# Side-Chain Swaps in a Nanobody Against FliS

The target is the flagellar secretion chaperone FliS from a Clostridiales bacterium.

Target sequence: MNAQYQRYQKQSVNALTSGEQLVLLFEQACVNISKSINFIEKNDIFGAHNSIIKTENIFYYLIDNLDLTYPISANLFSLYNFITDRLVQANIKKDAKILYEVQKLTCELRDTWKEAEYLSRNGASK

Starting nanobody, numbered sequentially along the chain: EVQLLESGGGLVQAGDSLRLSCAASGRTFRIKAMGWFRQAPGKEREFVAAILLSDGSTYYADSVKGRFTISRDNAKNTVYLQMNSLKPEDTAIYYCAAGTQSNSRYPPLEVAYYYWGQGTQVTVSS

The two are predicted to dock like this:
């Protein structure tokens, strides 16, 4: 087996931890939702569209990376699918009320995973 | 949202064939897999067959393997279930389901299917 290929496989397995990756994705989603709300309030339809689509794509990625053989993932799967349906409706209607709803859910997810990541990193050493 | 409409159910005799259809409408770009589940009276819903839209891979429950064939019409967002050599044990309500996870690890898992049709009755008399 080529040593360069083995190093590549090892690096791809040991990139960011899933907890660190989740926090980064939720943080980016929260920022994109805030931008979309501001664009709607300024009547910037193209900016709103682009920001909402970026948020949707984060959740499509999260859906694709759930391991549904674990029961705890079923609630997350349902929630992520609900959020994408709401984001599509918000984009069609340019409805900031829906975006506030999604913002609350997304930022709660970020905060929950951020706390879990902190405890995981610091639980053994502190 | 995605809507799924089943058709083709009915009453047949053992040994007969029947073809079910499921047409998807709405935001069909969300659909990454389509499958059939069935529920007999007094039993839990069980997996029958699935097809992945990315590469056309198919999956079957052991109880129908060799008798049922799932296929897709790429032009119409429609899947079919060809059911040959029907048995009384195949009597059930057949549900079409659509999965939103591109990287489905376990196509038989019911939880991976977010959108569901209302079902069509198949009755096989002896």
């Amino acid at each position: 087996m080529n040593a360069q290929y083995q190093r590549y496989q090892k690096q791809s397995v040991n990139a960011l931890t899933s907890g660190e990756q989740l926090v980064l994705l939720f943080e980016q989603a929260c920022v994109n939702i805030s931008k979309s709300i501001n664009f709607i309030e300024k009547n910037d339809i193209f900016g709103a569209h682009n920001s909402i689509i970026k948020t949707e794509n984060i959740f499509y990625y999260l859906i694709d990376n759930l391991d549904l053989t674990y029961p705890i993932s079923a609630n997350l799967f349902s929630l992520y699918n609900f959020i994408t349906d709401r984001l599509v409706q918000a984009n069609i209607k340019k409805d900031a009320k829906i975006l506030y709803e999604v913002q609350k859910l997304t930022c709660e997810l970020r905060d929950t995973w951020k706390e879990a990541e902190y405890l995981s990193r610091n639980g053994a050493s502190k | 949202e995605v809507q799924l409409l089943e058709s083709g159910g009915g009453l047949v005799q053992a040994g007969d064939s029947l073809r079910l259809s499921c047409a998807a409408s709405g935001r069909t770009f969300r659909i990454k897999a389509m499958g059939w589940f069935r529920q007999a009276p007094g039993k839990e819903r069980e997996f029958v067959a699935a097809i992945l839209l990315s590469d056309g891979s198919t999956y079957y429950a052991d109880s129908v393997k060799g008798r049922f064939t799932i296929s897709r019409d790429n032009a119409k967002n429609t899947v079919y279930l060809q059911m040959n050599s029907l048995k009384p044990e195949d009597t059930a309500i057949y549900y079409c389901a659509a999965g939103t996870q591109s990287n489905s690890r376990y196509p038989p898992l019911e939880v991976a299917y977010y959108y569901w049709g209302q079902g069509t009755q198949v009755t096989v008399s002896s």

All structures and changes in binding described here come from a model's predictions of each complex, not from measurement.

## CDR1 and CDR3 along the target's helices

The first mutant combines R27S in the binder's CDR1 with V111L in its CDR3. R27 rests against target V88, and V111 against target A74. Built from the starting design, our initial incumbent, this mutant is predicted to be the weaker binder. It has no reliable placement on the target, so the loss cannot be traced to either contact.

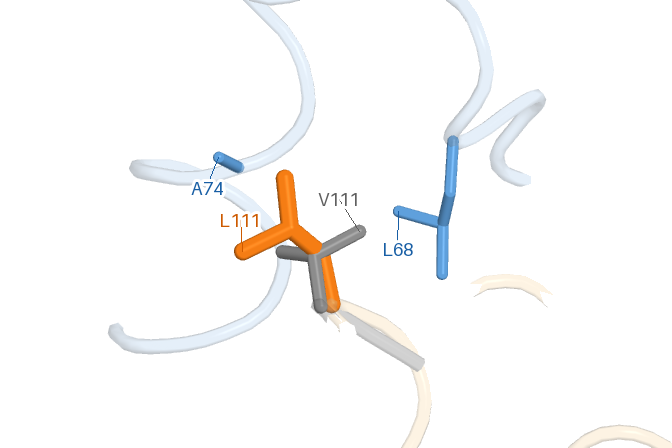
V111L near target L68 and A74, overlaid on the incumbent's pose, with the old side chain gray, the new one orange and target residues blue. Each close-up shows one of several predicted models, with close polar atoms joined by dashes; the text counts only contacts that most of the models share.

The next mutant carries R30Y and T100S. In CDR1, R30 lies against target Y60, hydrogen-bonds to N81 and T84, and forms a salt bridge with D85; in CDR3, T100 also hydrogen-bonds to target N81. The complex is likely looser than the incumbent's. Its geometry is uncertain. Tyrosine removes a positive charge and serine a methyl group, and either could matter.

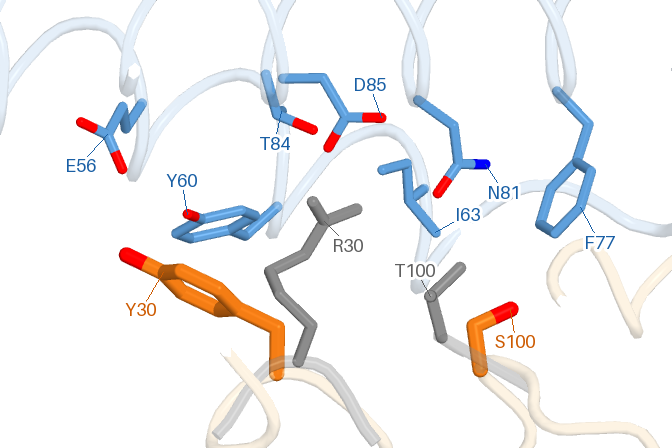
R30Y and T100S overlaid on the incumbent's pose, near target Y60, N81, T84 and D85.

R105K alters a CDR3 arginine that pairs with D67 in a target loop. This mutant should bind less avidly than the incumbent. The model cannot place it with confidence. Since the charge is retained, arginine's longer reach or its broad hydrogen-bonding tip may be what counts. The starting design remains the incumbent.

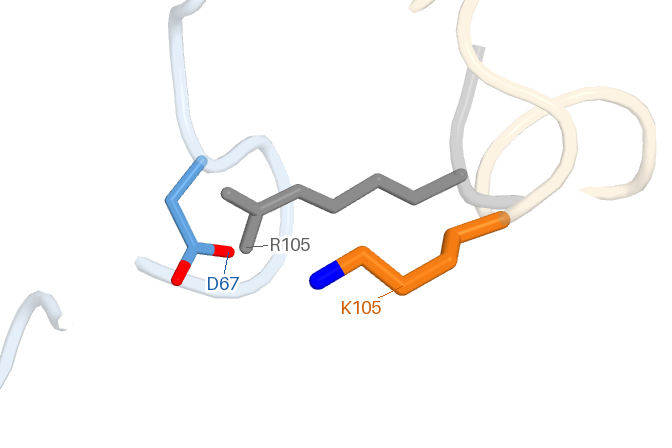
R105K beside target D67.

R27Y and Y106T change the residue on target V88 and a CDR3 tyrosine lying against target T69. Predicted binding is improved, and this mutant becomes the incumbent. Y27 keeps the V88 contact, T106 meets target L68, and binder S102 gives up its hydrogen bonds to target D64. An aromatic ring plausibly suits a nonpolar valine, and threonine may fit compactly against leucine, but the gain belongs to the pair.

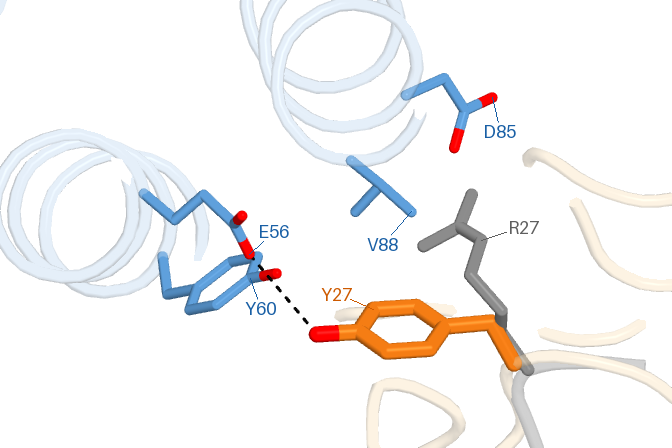
R27Y with target E56, Y60, D85 and V88.

## CDR3 at the target's loop and A74

V111L now appears alone, enlarging the side chain on target A74 by one carbon. The resulting sequence is expected to bind more loosely than the incumbent and is set aside. Leucine still touches A74, which suggests that size and shape matter here as well as hydrophobicity.

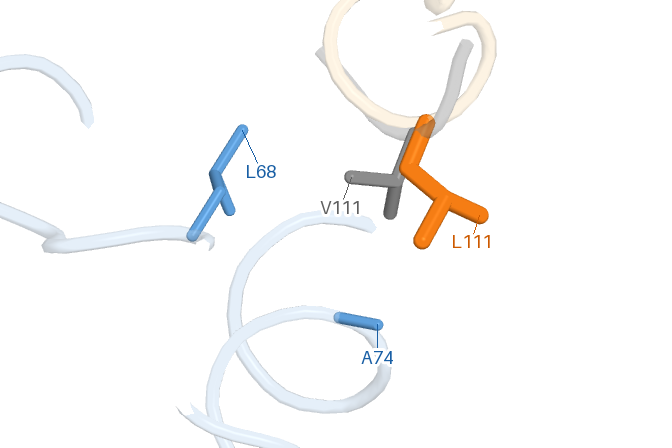
V111L with target L68 and A74.

P107V and L109M both lie in CDR3. P107 has no persistent target contact, while L109 only grazes target L68 and T69. Built from the incumbent, this mutant is the stronger binder in the prediction and takes its place. V107 and M109 are no more engaged than their predecessors, but binder R30 gains a salt bridge with target D64. Replacing a rigid proline and a branched leucine may let the loop settle differently, although the local contacts do not explain the gain.

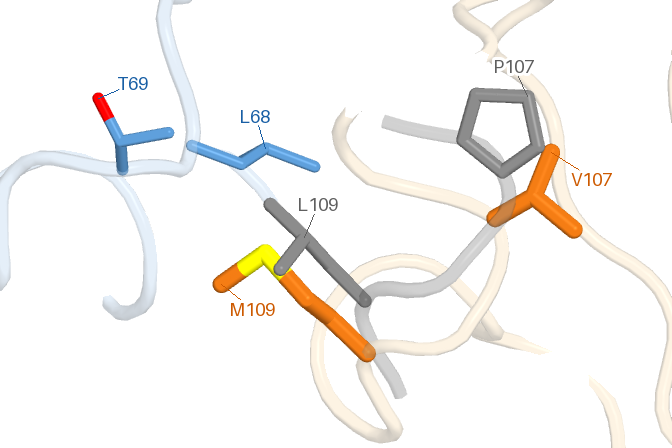
P107V and L109M near target L68 and T69.

## Positions 27, 30 and 114 on the helical face

Y27R restores the original residue at target V88, while R30K changes the arginine that now spans target Y60 and D64. The complex is likely much looser than the incumbent's. R27 touches target V88 and I92. K30 stays on Y60 but trades D64 for a salt bridge with D85 and a hydrogen bond to T84, and binder Y114 loses its hydrogen bond to the backbone of target F82. The new contacts apparently fail to make up for those lost, though neither swap can be blamed alone.

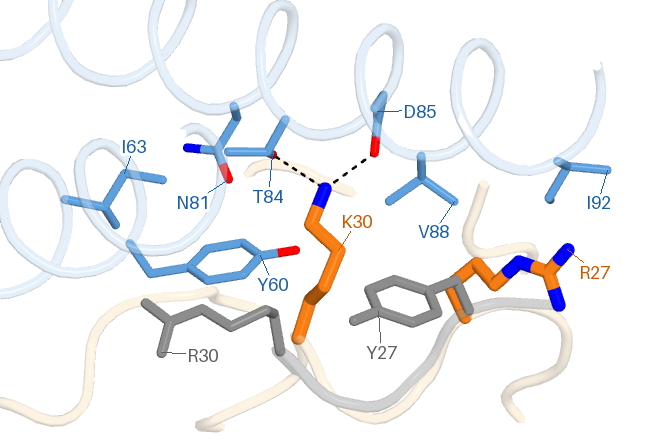
Y27R and R30K with target Y60, T84, D85, V88 and I92.

R30G is paired with Y114E. R30 contacts target Y60 and D64; Y114, in CDR3, lies against target S78 and N81 and bonds to the F82 backbone. This mutant should bind far less avidly than the incumbent. No dependable arrangement emerges. Glycine deletes the arginine side chain, and glutamate replaces a ring with a negative charge near target D85, so both are plausible liabilities.

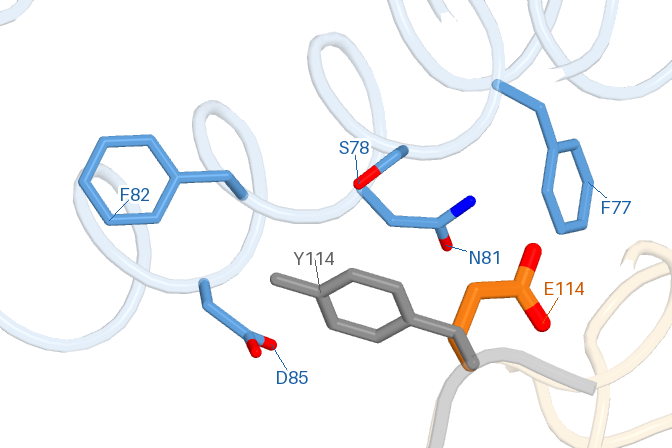
Y114E overlaid on the incumbent's pose, near target S78, N81, F82 and D85.

V111F and Y114T enlarge the residue on target A74 and shrink the one on S78, N81 and F82. Computed binding is severely impaired. The nanobody docks differently, with F111 against target V88 and I92 and T114 making no lasting contact. Added bulk at one site and lost reach at the other may together disfavor the incumbent's arrangement.

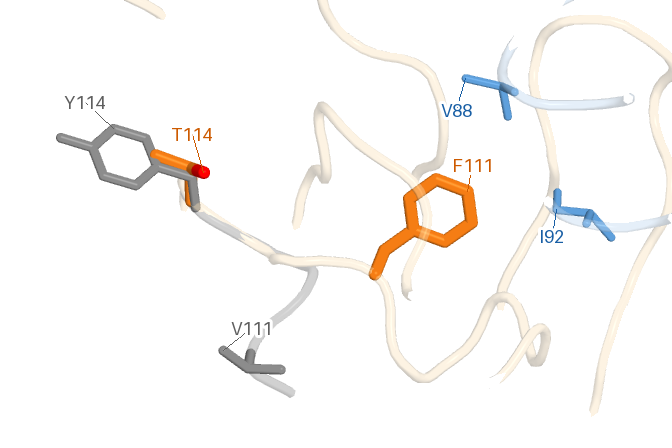
V111F and Y114T with target V88 and I92, the incumbent overlaid on the new pose.

## Position 33 and the CDR3 contacts at N81 and A74

A33V enlarges a CDR1 residue that has no regular contact with the target. The sequence is predicted to bind more tightly and becomes the incumbent, keeping Y27, T106, V107 and M109. V33 also stays clear of the target, so contacts offer no explanation; better packing within the nanobody is one possibility.

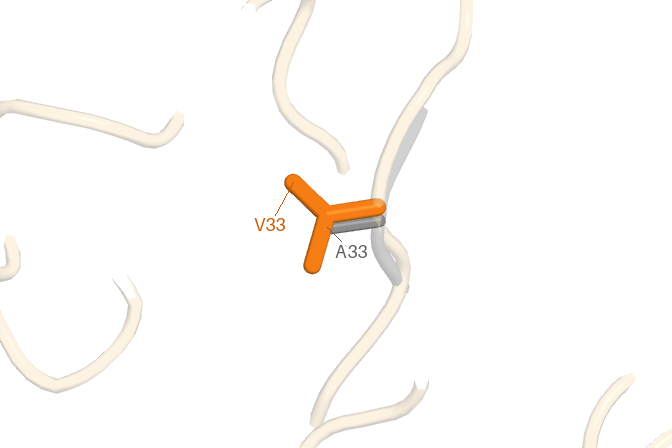
A33V, with no target residue close enough to be drawn.

T100I replaces the threonine that both touches and hydrogen-bonds to target N81. Made from the new incumbent, this mutant is predicted to be by far the weaker binder. Its position on the target is unresolved. Isoleucine retains threonine's branching but is larger and lacks the hydroxyl, suggesting that the site needs a small polar partner for the asparagine.

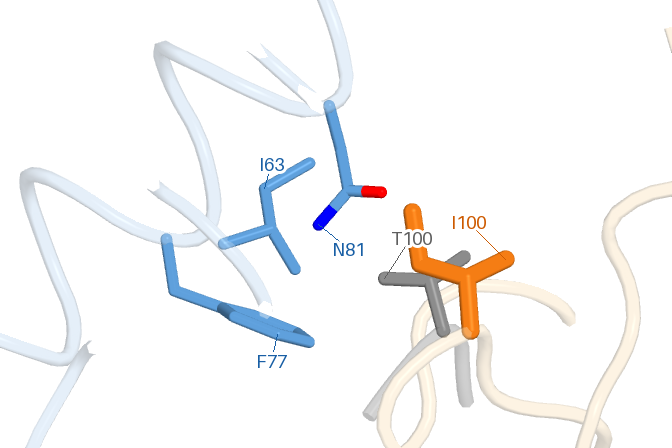
T100I with target I63, F77 and N81.

V111M puts a longer, unbranched side chain in place of the valine on target A74. The complex is likely far looser than the incumbent's. The binder shifts, and M111 finds no consistent partner. Together with the leucine result, this points to a site with little tolerance for anything longer than valine.

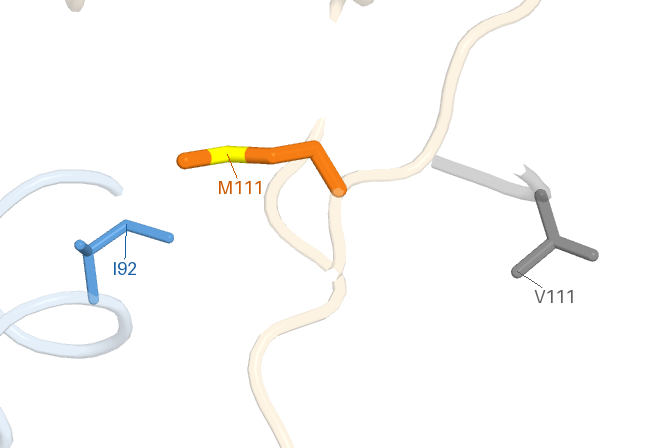
V111M near target I92, with the incumbent overlaid on the new pose.

T100F introduces an aromatic ring where threonine bonds to target N81. This mutant should bind much less avidly than the incumbent. The model settles on no trustworthy complex. Like isoleucine, phenylalanine adds bulk while removing the hydroxyl, so crowding and the missing hydrogen bond are both candidate causes.

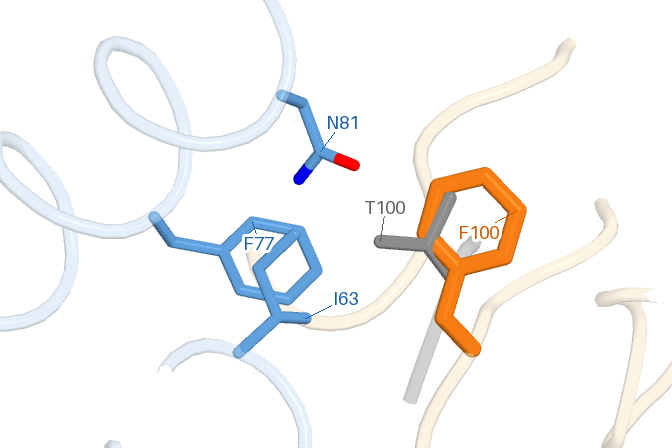
T100F with target I63, F77 and N81.

## CDR1 together with positions 112 and 114

R30F and Y114F change the arginine on target Y60 and D64 and the tyrosine that bonds to the target's F82 backbone. Binding is predicted to be greatly impaired. The docking is uncertain. Phenylalanine offers packing surface at both sites but can supply neither the salt bridge nor a side-chain hydrogen bond, which may account for the result.

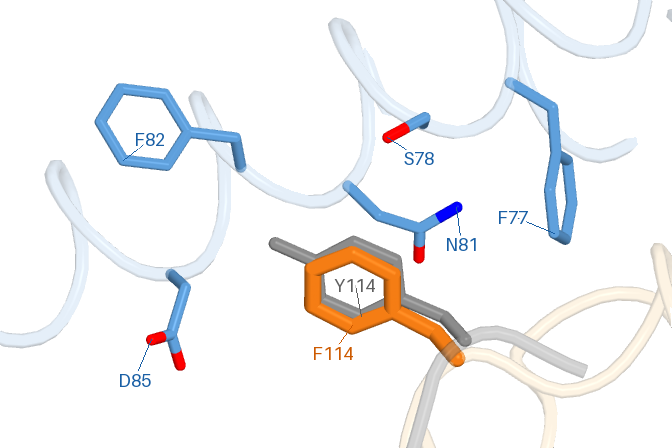
Y114F with target F77, S78, N81, F82 and D85.

Y27F removes the hydroxyl from the ring on target V88, and A112D changes a CDR3 alanine that brushes target L68 and F77. The sequence is expected to bind much more loosely than the incumbent. No convincing binding mode appears. Aspartate could be costly beside two nonpolar residues, but a role for the tyrosine hydroxyl cannot be excluded.

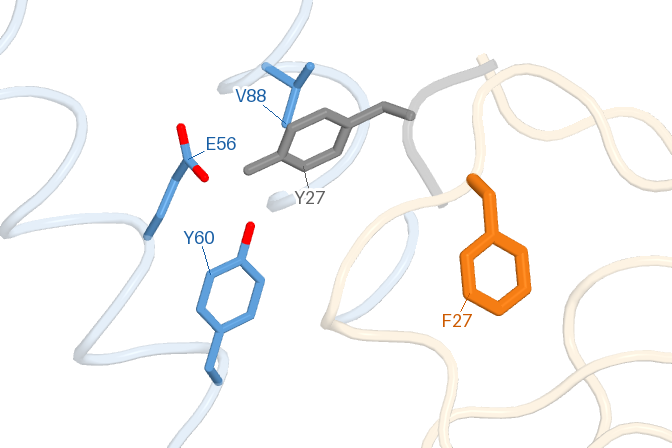
Y27F overlaid on the incumbent's pose, near target E56, Y60 and V88.

Y27L, on its own, exchanges the ring on target V88 for an aliphatic side chain. Set against the incumbent, this mutant is much the weaker binder in the model. L27 still touches V88 and binder F29 gains contact with target Y60, while R30 loses its D64 salt bridge and bonds to target N81 instead. Tyrosine may therefore help position CDR1 in a way that simple contact with V88 does not ensure.

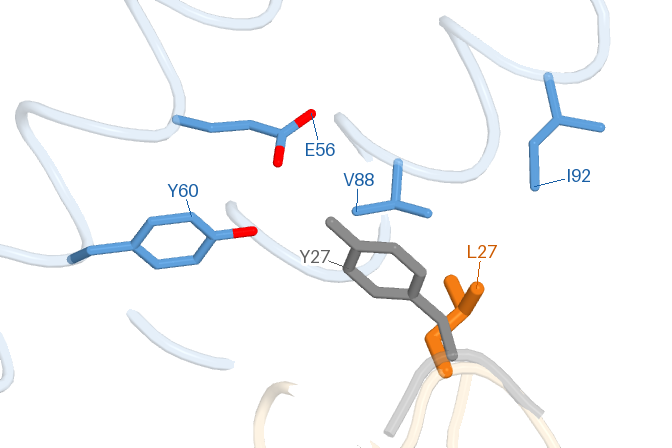
Y27L with target E56, Y60, V88 and I92.

R30G is combined with A112K, altering the arginine on target Y60 and D64 and the alanine at the edge of L68 and F77. The complex is likely much looser than the incumbent's. The model leaves its orientation in doubt. Losing the arginine and placing a long, charged lysine near nonpolar residues could each contribute.

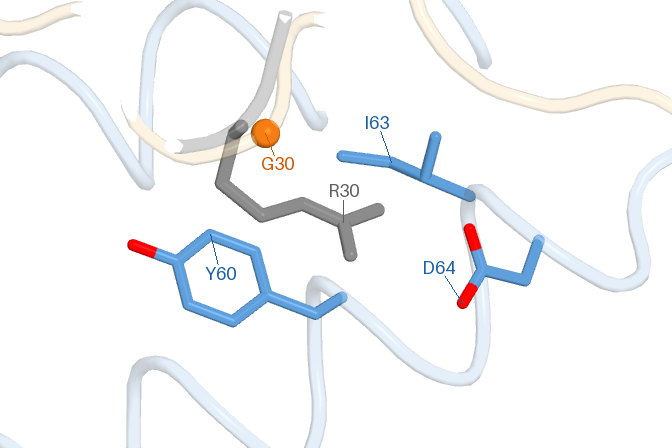
R30G overlaid on the incumbent's pose, near target Y60, I63 and D64.

## What the FliS surface favors

The best design carries R27Y, A33V, Y106T, P107V and L109M. It is predicted to bind far better than the starting nanobody, with a confidently modelled interface.

Final sequence: EVQLLESGGGLVQAGDSLRLSCAASGYTFRIKVMGWFRQAPGKEREFVAAILLSDGSTYYADSVKGRFTISRDNAKNTVYLQMNSLKPEDTAIYYCAAGTQSNSRTVPMEVAYYYWGQGTQVTVSS

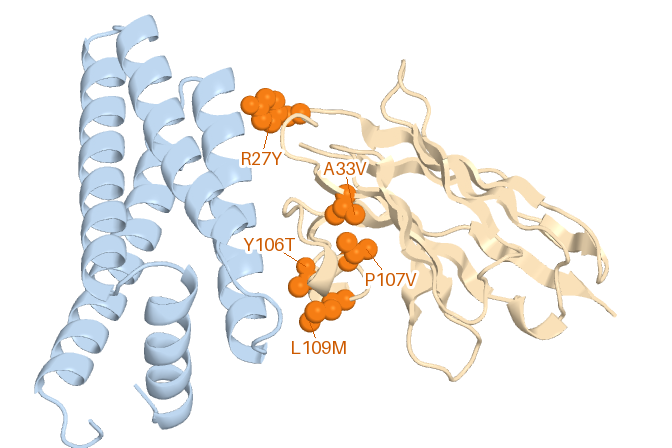
The final complex, with the target pale blue, the binder pale orange and the side chains that differ from the start shown as orange spheres.

In CDR1, the predictions favor tyrosine at 27 against target V88, and arginine at 30 lying on target Y60 and pairing with D64. In CDR3, they favor a small, hydroxyl-bearing threonine at 100 for target N81, a compact valine at 111 for A74, and tyrosine at 114 to cover S78 and N81 and bond to the F82 backbone. The evidence for positions 30 and 114 comes only from paired swaps.

Binder Q101 bonds to the backbone of target I63 and L66 and joins T106 against L68, while binder Y115 touches and hydrogen-bonds to target D85. Q101 and Y115 are never varied, so their alternatives are unknown. Valine at 33 and the V107–M109 pair improve predicted binding with little or no direct contact.

The predictions disfavor larger nonpolar residues at 100, longer side chains at 111, leucine at 27, lysine at 105 in the starting design and, less certainly, a charge at 112. Even swaps that preserve charge or hydrophobicity can weaken the modelled complex, so side-chain length and shape deserve as much attention as chemical class.